Scientist: This site on an acylphosphatase from Nitrospirota mixes charged and polar helix residues with hydrophobic side chains from the helix and a neighbouring strand. A nanobody has to cover the greasy part without leaving buried polar groups unpaired.

The target is: MPQIESIHIYVSGKVQGVGYRDFTQRRAADLQLKGYARNLADGRVEIEVEGERAKIEELVQSLRQGPPRSKVTAVDISWGPSSNRFHAFSIRS

The starting nanobody, numbered sequentially along the chain, is: QVQLVETGGGLVQPGGSLKLSCAASGSISSVSSMGWYRQAPGKQRELVATMSRLGNIKSEDSVKGRFTISRDNAKNTVYLQMNSLKPEDTAVYYCNALVFSSSLKEYWGQGTQVTVSS

Computed backbone of the complex, before any changes:
């Protein structure tokens, strides 16, 4: 049985205004992951995502690269218990 | 902790081939992806190729079709077969491993020089 895990992610660098949230949404959808991405006032992108552990790992690998106009300098993660509360991957403001 | 040991760099003529190897040791059961980055003089370190736990590959467009990443899970070793080498491939090549535990940790090898020159 696939186990659903949850991860909270903060991405630092040149990551706002470069299509990062759209990039994240597309990749998460391809991986069948649910959650959200949003811009923080301090310039970071916050992402919370639920799904299979190995697919979450794929997403994080993509997030470290980011879209072509981005410059990712850090990706910080924190695992947490899953509530299976997301029905899609959305962009939040 | 994970330790990464790289081999295979050197001097090669344009059009030549090299195979890089990187063996991981230590707490290897939590290693998720392994791969290669490179840094040319005066440039930032850039992705060359990585392979995830699921076998999914990401690679830089400029090396697609020329470089092939592979893993031997029994030896915890990642390889980079480099064909049709060009002077612009000259760089220090670093092995990289991502470890997913309670936090994300990234481990790097010491780097191996690849020089493509006639």
């Amino acid at each position: 049985m696939p186990q659903i895990e949850s991860i909270h992610i903060y991405v630092s660098g040149k990551v706002q205004g470069v299509g990062y949230r759209d990039f994240t949404q597309r990749r998460a959808a391809d991986l069948q992951l649910k959650g959200y991405a949003r811009n923080l006032a301090d310039g970071r992108v916050e992402i919370e995502v639920e799904g299979e552990r190995a697919k979450i790992e794929e997403l994080v690998q993509s997030l470290r690269q980011g879209p072509p106009r981005s410059k990712v300098t850090a990706v910080d993660i924190s695992w947490g218990p899953s509530s299976n509360r997301f029905h899609a991957f959305s962009i939040r403001s | 902790q994970v330790q990464l040991v790289e081999t295979g760099g050197g001097l090669v003529q344009p059009g030549g081939s090299l195979k890089l190897s990187c063996a991981a040791s230590g707490s290897i059961s939590s290693v998720s992806s392994m791969g290669w980055y490179r840094q040319a003089p005066g440039k930032q370190r850039e992705l060359v190729a990585t392979m995830s736990r699921l076998g999914n590959i990401k690679s830089e467009d400029s090396v697609k079709g020329r470089f092939t990443i592979s893993r031997d899970n029994a030896k915890n070793t990642v390889y980079l077969q480099m064909n049709s080498l060009k002077p612009e491939d000259t760089a220090v090549y670093y092995c990289n491993a991502l470890v997913f535990s309670s936090s994300l940790k990234e481990y790097w090898g010491q780097g191996t020089q690849v020089t493509v020159s006639s």

Colleague: Every structure and outcome here is a computed prediction, and none is an assay measurement.

Scientist: What does L98->A do in the binder's CDR3?

Colleague: It gives a predicted loss. L98 rests against target R64, and with alanine no reliable pose emerges. A methyl group probably covers too little of that long side chain.

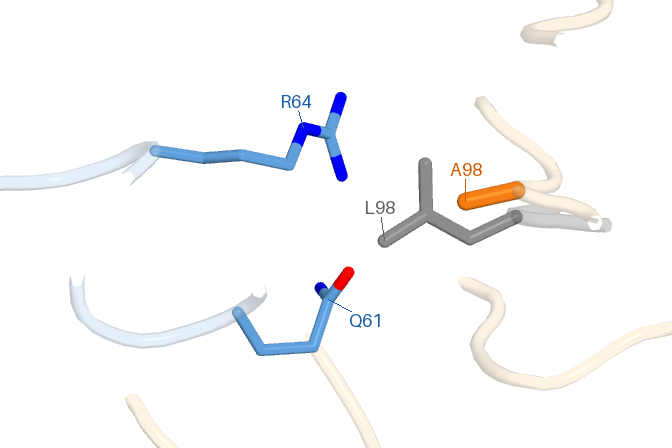
L98->A beside target Q61 and R64, with the old side chain gray, the new one orange and target residues blue. These views use one predicted model apiece and draw its polar contacts as dashes; the text counts only contacts that most of the models share.

Scientist: And R53->E with L54->I, in CDR2?

Colleague: The pair underperforms in silico, leaving the pose uncertain. Binder R53 forms a salt bridge with target E57, while L54 lies against target A54 and E58. Charge repulsion is a plausible cause, but the edits aren't separated.

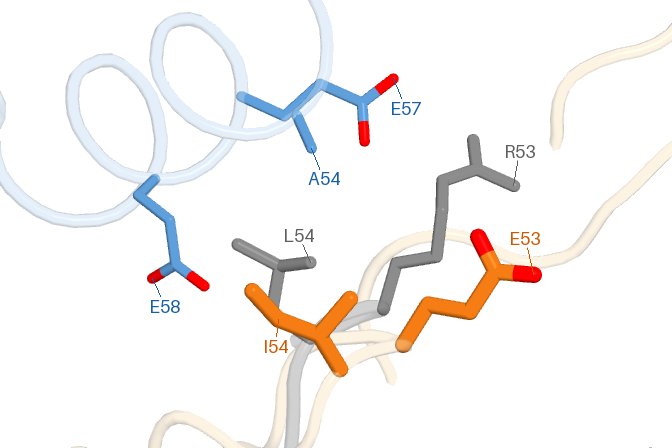
R53->E and L54->I, overlaid on the earlier pose, near target A54, E57 and E58.

Scientist: How about S32->R in CDR1 with F100->I in CDR3?

Colleague: A large predicted loss, with no dependable pose. S32 hydrogen-bonds to target E57. F100 packs against target E57, V60, I77 and W79, and its backbone bonds to target R53. Arginine may crowd the serine's spot, or isoleucine may cover less than the ring.

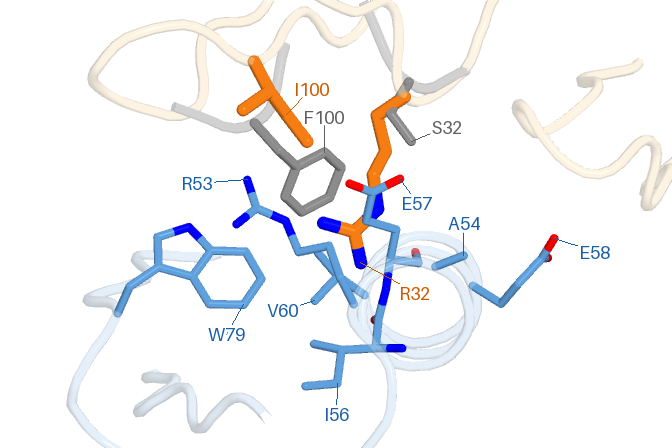
S32->R and F100->I, overlaid on the earlier pose, near target R53, E57, V60 and W79.

Scientist: What about N56->L in CDR2 with S103->I in CDR3?

Colleague: They underperform badly in silico, and the pose is unresolved. N56 touches and hydrogen-bonds to target E58, whereas S103 only grazes target I77. Leucine can't make that side-chain bond, though either edit could be responsible.

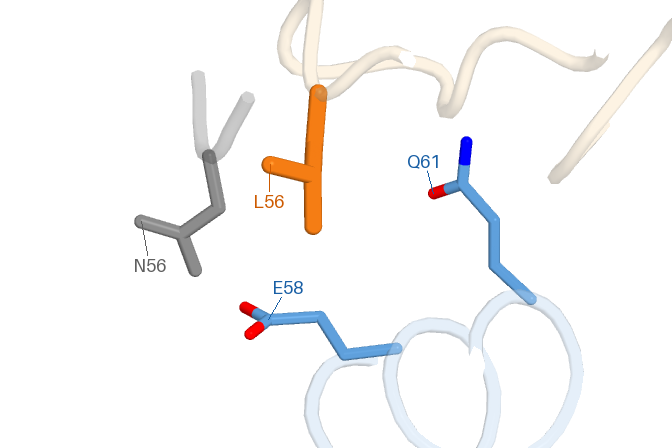
N56->L beside target E58 and Q61.

Scientist: And S32->Y alone?

Colleague: That brings a large predicted loss and no trustworthy pose. Tyrosine keeps a hydroxyl but holds it much farther out, so the bond to target E57 probably calls for a short side chain.

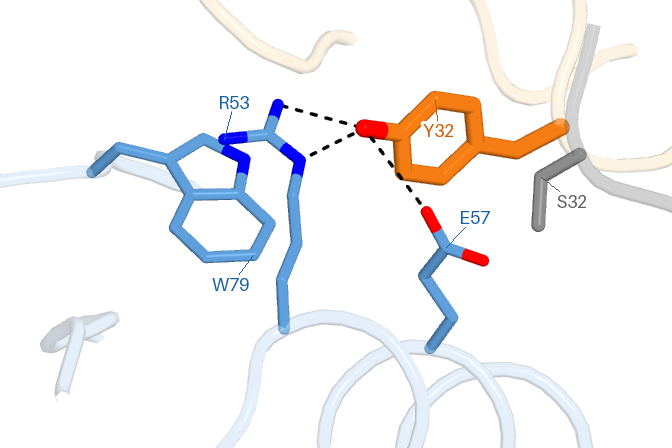
S32->Y near target R53, E57 and W79.

Scientist: Then S32->D with F100->Y?

Colleague: The predicted loss is large, and the placement is unclear. Aspartate is short, but swaps a donor to target E57 for a like charge. Tyrosine may also push a hydroxyl into F100's largely hydrophobic surroundings.

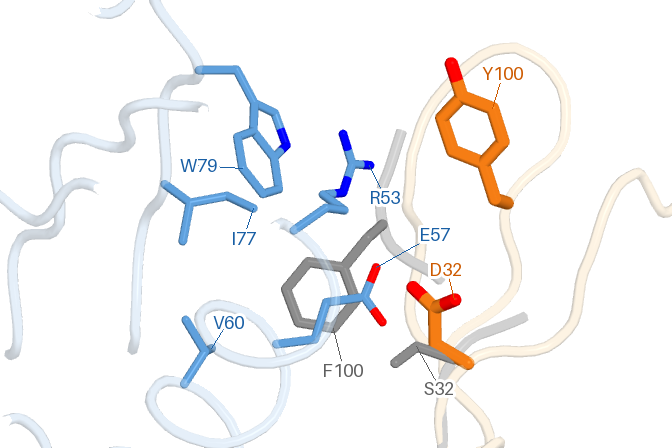
S32->D and F100->Y, overlaid on the earlier pose, near target R53, E57, V60, I77 and W79.

Scientist: What happens with L98->Y and F100->S?

Colleague: This step underperforms in silico, without a settled pose. Serine gives up the ring spanning target V60, I77 and W79, so tyrosine's own effect beside target R64 can't be read.

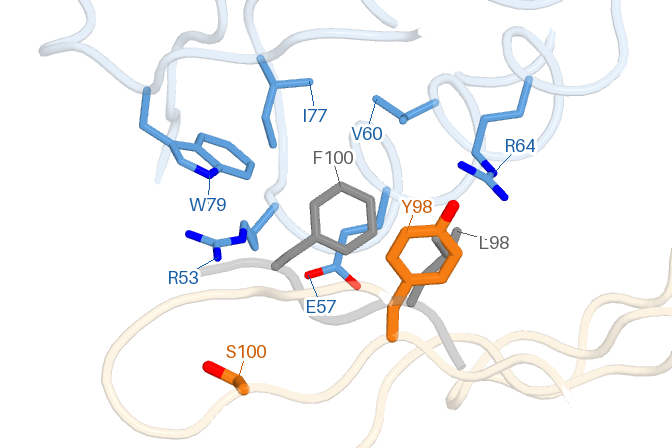
L98->Y and F100->S, overlaid on the earlier pose, near target V60, R64, I77 and W79.

Scientist: And S52->H in CDR2 with L104->F in CDR3?

Colleague: A predicted loss, with the pose in doubt. S52 hydrogen-bonds to target E58, and L104 sits on target V75 and I77. Both replacements are bulkier, and either might fit poorly.

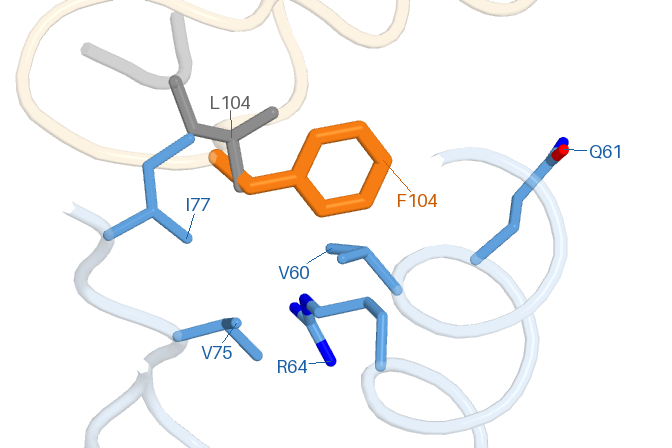
L104->F near target V60, Q61, R64, V75 and I77.

Scientist: What does S33->K do in CDR1?

Colleague: It underperforms in silico and yields no convincing pose. S33 only brushes target Q61, so the contacts don't explain the result.

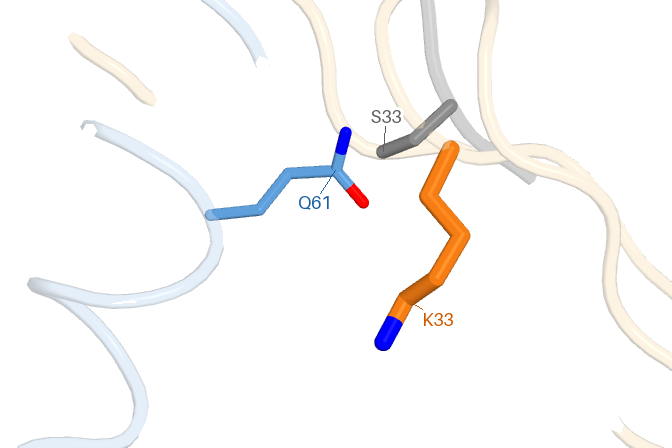
S33->K beside target Q61.

Scientist: How does F100->T fare?

Colleague: It shows a predicted loss, with no firm pose. This isolates position 100, and suggests that a small polar residue can't replace the ring's coverage of target V60, I77 and W79.

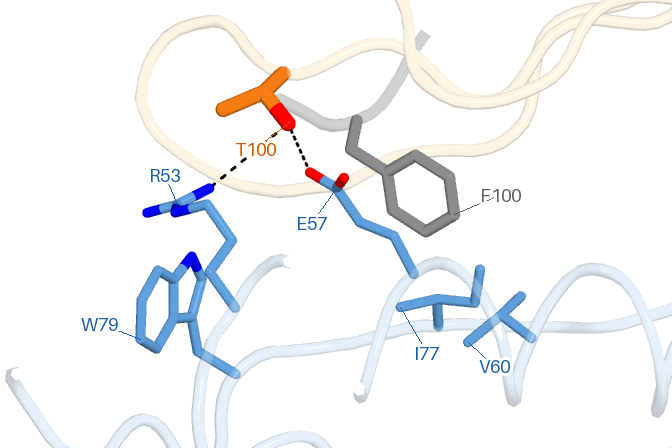
F100->T near target R53, E57, V60, I77 and W79.

Scientist: What about K58->Q in CDR2 with L98->F?

Colleague: A large predicted gain, and both edits enter the working design. Where leucine packs only on target R64, F98 reaches V60, R64, V75 and I77. Q58 retains lysine's hydrogen bond to target S62, adds one to Q65, and lies against Q61 and Q65. The ring seems to fill a hydrophobic patch while the amide suits its polar neighbours, but neither can take sole credit.

The pose also shifts. Binder S33 and T50 engage target Q61, and framework L47 meets target Q65. Binder L54 leaves target A54 and E58, and F100 loses its backbone bond to target R53.

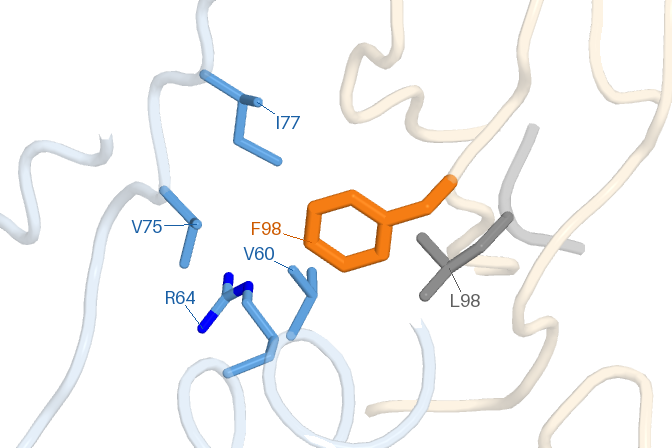
L98->F near target V60, R64, V75 and I77.

Scientist: From there, S33->G with F98->S?

Colleague: They fall to a large predicted loss against the working design. G33 scarcely reaches target Q61, which serine packs against. S98 hydrogen-bonds to Q61 but abandons the ring's hydrophobic contacts. In the shifted pose, binder F100 picks up target V60 and I77, while T50 and N56 lose their bonds to Q61. The new contacts apparently don't compensate.

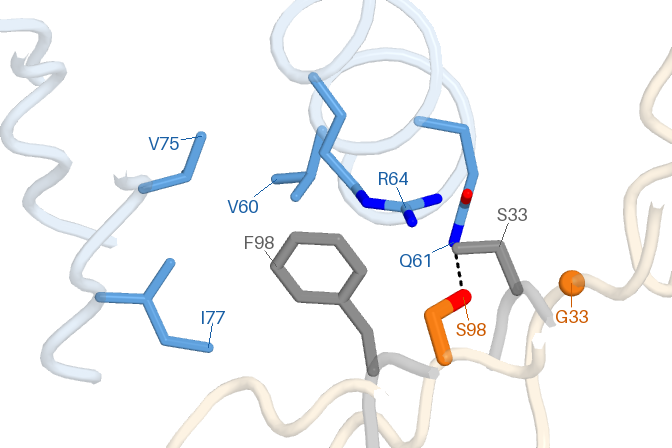
S33->G and F98->S near target V60, Q61, R64, V75 and I77.

Scientist: And E106->D in CDR3?

Colleague: It underperforms by a wide margin in silico. E106 packs against target R64, forms a salt bridge with it and hydrogen-bonds to the backbone of target V75. Aspartate keeps only the salt bridge, and the pose moves, rearranging contacts around target Q61. Reach appears to matter as well as charge.

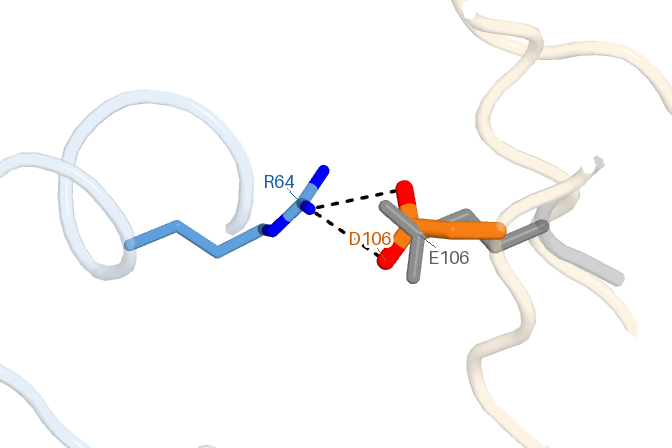
E106->D beside target R64, with the old binder overlaid on the new pose.

Scientist: What does S102->P do in CDR3?

Colleague: It outperforms the working design in silico and is carried forward. Neither residue touches the target consistently, so contacts offer no explanation. Proline restricts the backbone and may steady the loop.

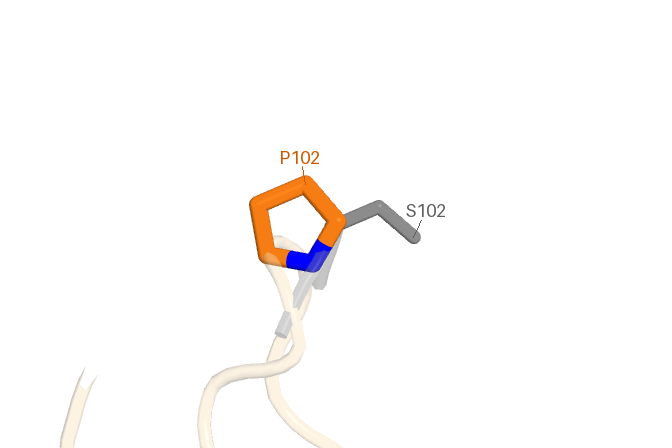
S102->P, with no target residue near enough to draw.

Scientist: How about S52->T with R53->S?

Colleague: The result is a large predicted loss. T52 packs against target E57, E58 and Q61 but lacks serine's hydrogen bond to E58. S53 trades the salt bridge with E57 for hydrogen bonds. Binder S33 also loses its packing on target Q61, and F100 on E57. Poorer pairing with the two glutamates is a likely cause, though the edits can't be judged apart.

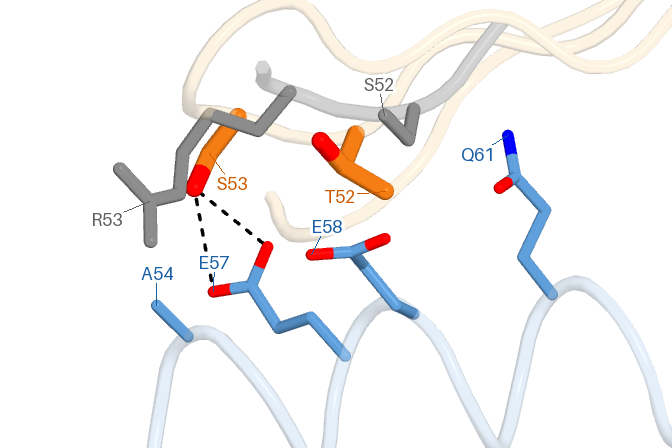
S52->T and R53->S near target A54, E57, E58 and Q61.

Scientist: And T50->L in CDR2?

Colleague: It underperforms heavily in silico. Leucine packs against target Q61 and R64 but forfeits threonine's hydrogen bond to Q61. Binder S52 gains a backbone bond to Q61, yet that amide seems to prefer a small polar partner at position 50.

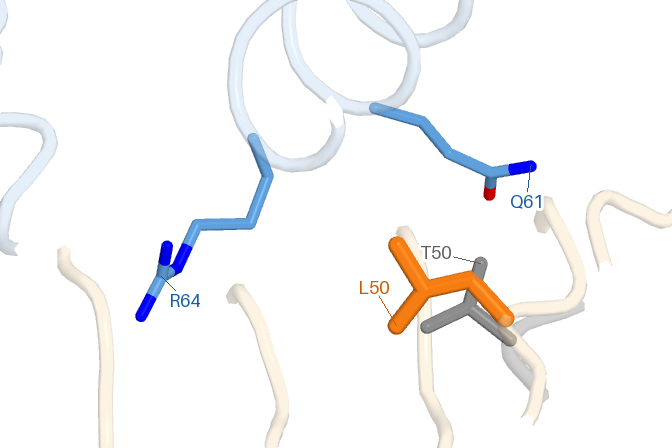
T50->L beside target Q61 and R64.

Scientist: Which design comes out best overall?

Colleague: The one carrying K58->Q, L98->F and S102->P, a large predicted gain over the start, with a confidently modelled interface.

Its sequence is: QVQLVETGGGLVQPGGSLKLSCAASGSISSVSSMGWYRQAPGKQRELVATMSRLGNIQSEDSVKGRFTISRDNAKNTVYLQMNSLKPEDTAVYYCNAFVFSPSLKEYWGQGTQVTVSS

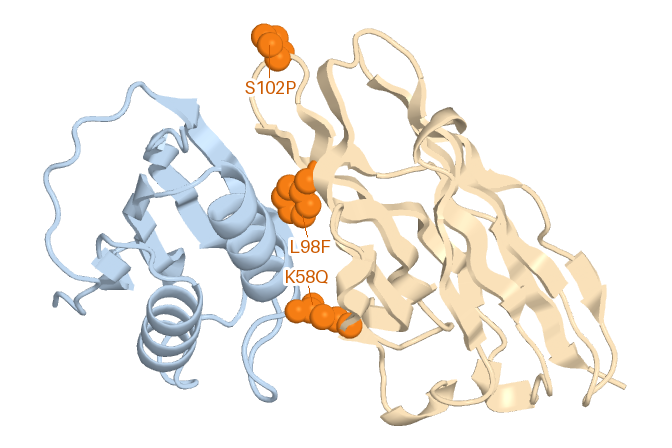
The whole final complex, with the target pale blue, the binder pale orange and side chains that differ from the start as orange spheres.

Scientist: So what does this target want from a binder?

Colleague: The predictions favor a hydrophobic centre with well-matched polar edges. Binder F98 covers target V60, R64, V75 and I77, while F100 and L104 meet target W79. Target E57 and E58 are paired with donors at binder S32, S52 and N56, plus the positive charge of R53. Binder T50 and Q58 supply hydrogen bonds to target Q61 and S62. Target R64 suits an acid with the reach of E106, and is flanked by framework Y37 and W108. Proline is favored at 102, away from the contacts.

The predictions argue against shrinking 98, 100 or 106, putting bulk at 32 or lysine at 33, and replacing the polar group at 50 with leucine. Less certainly, since those edits come in pairs, they discourage acids facing target E57.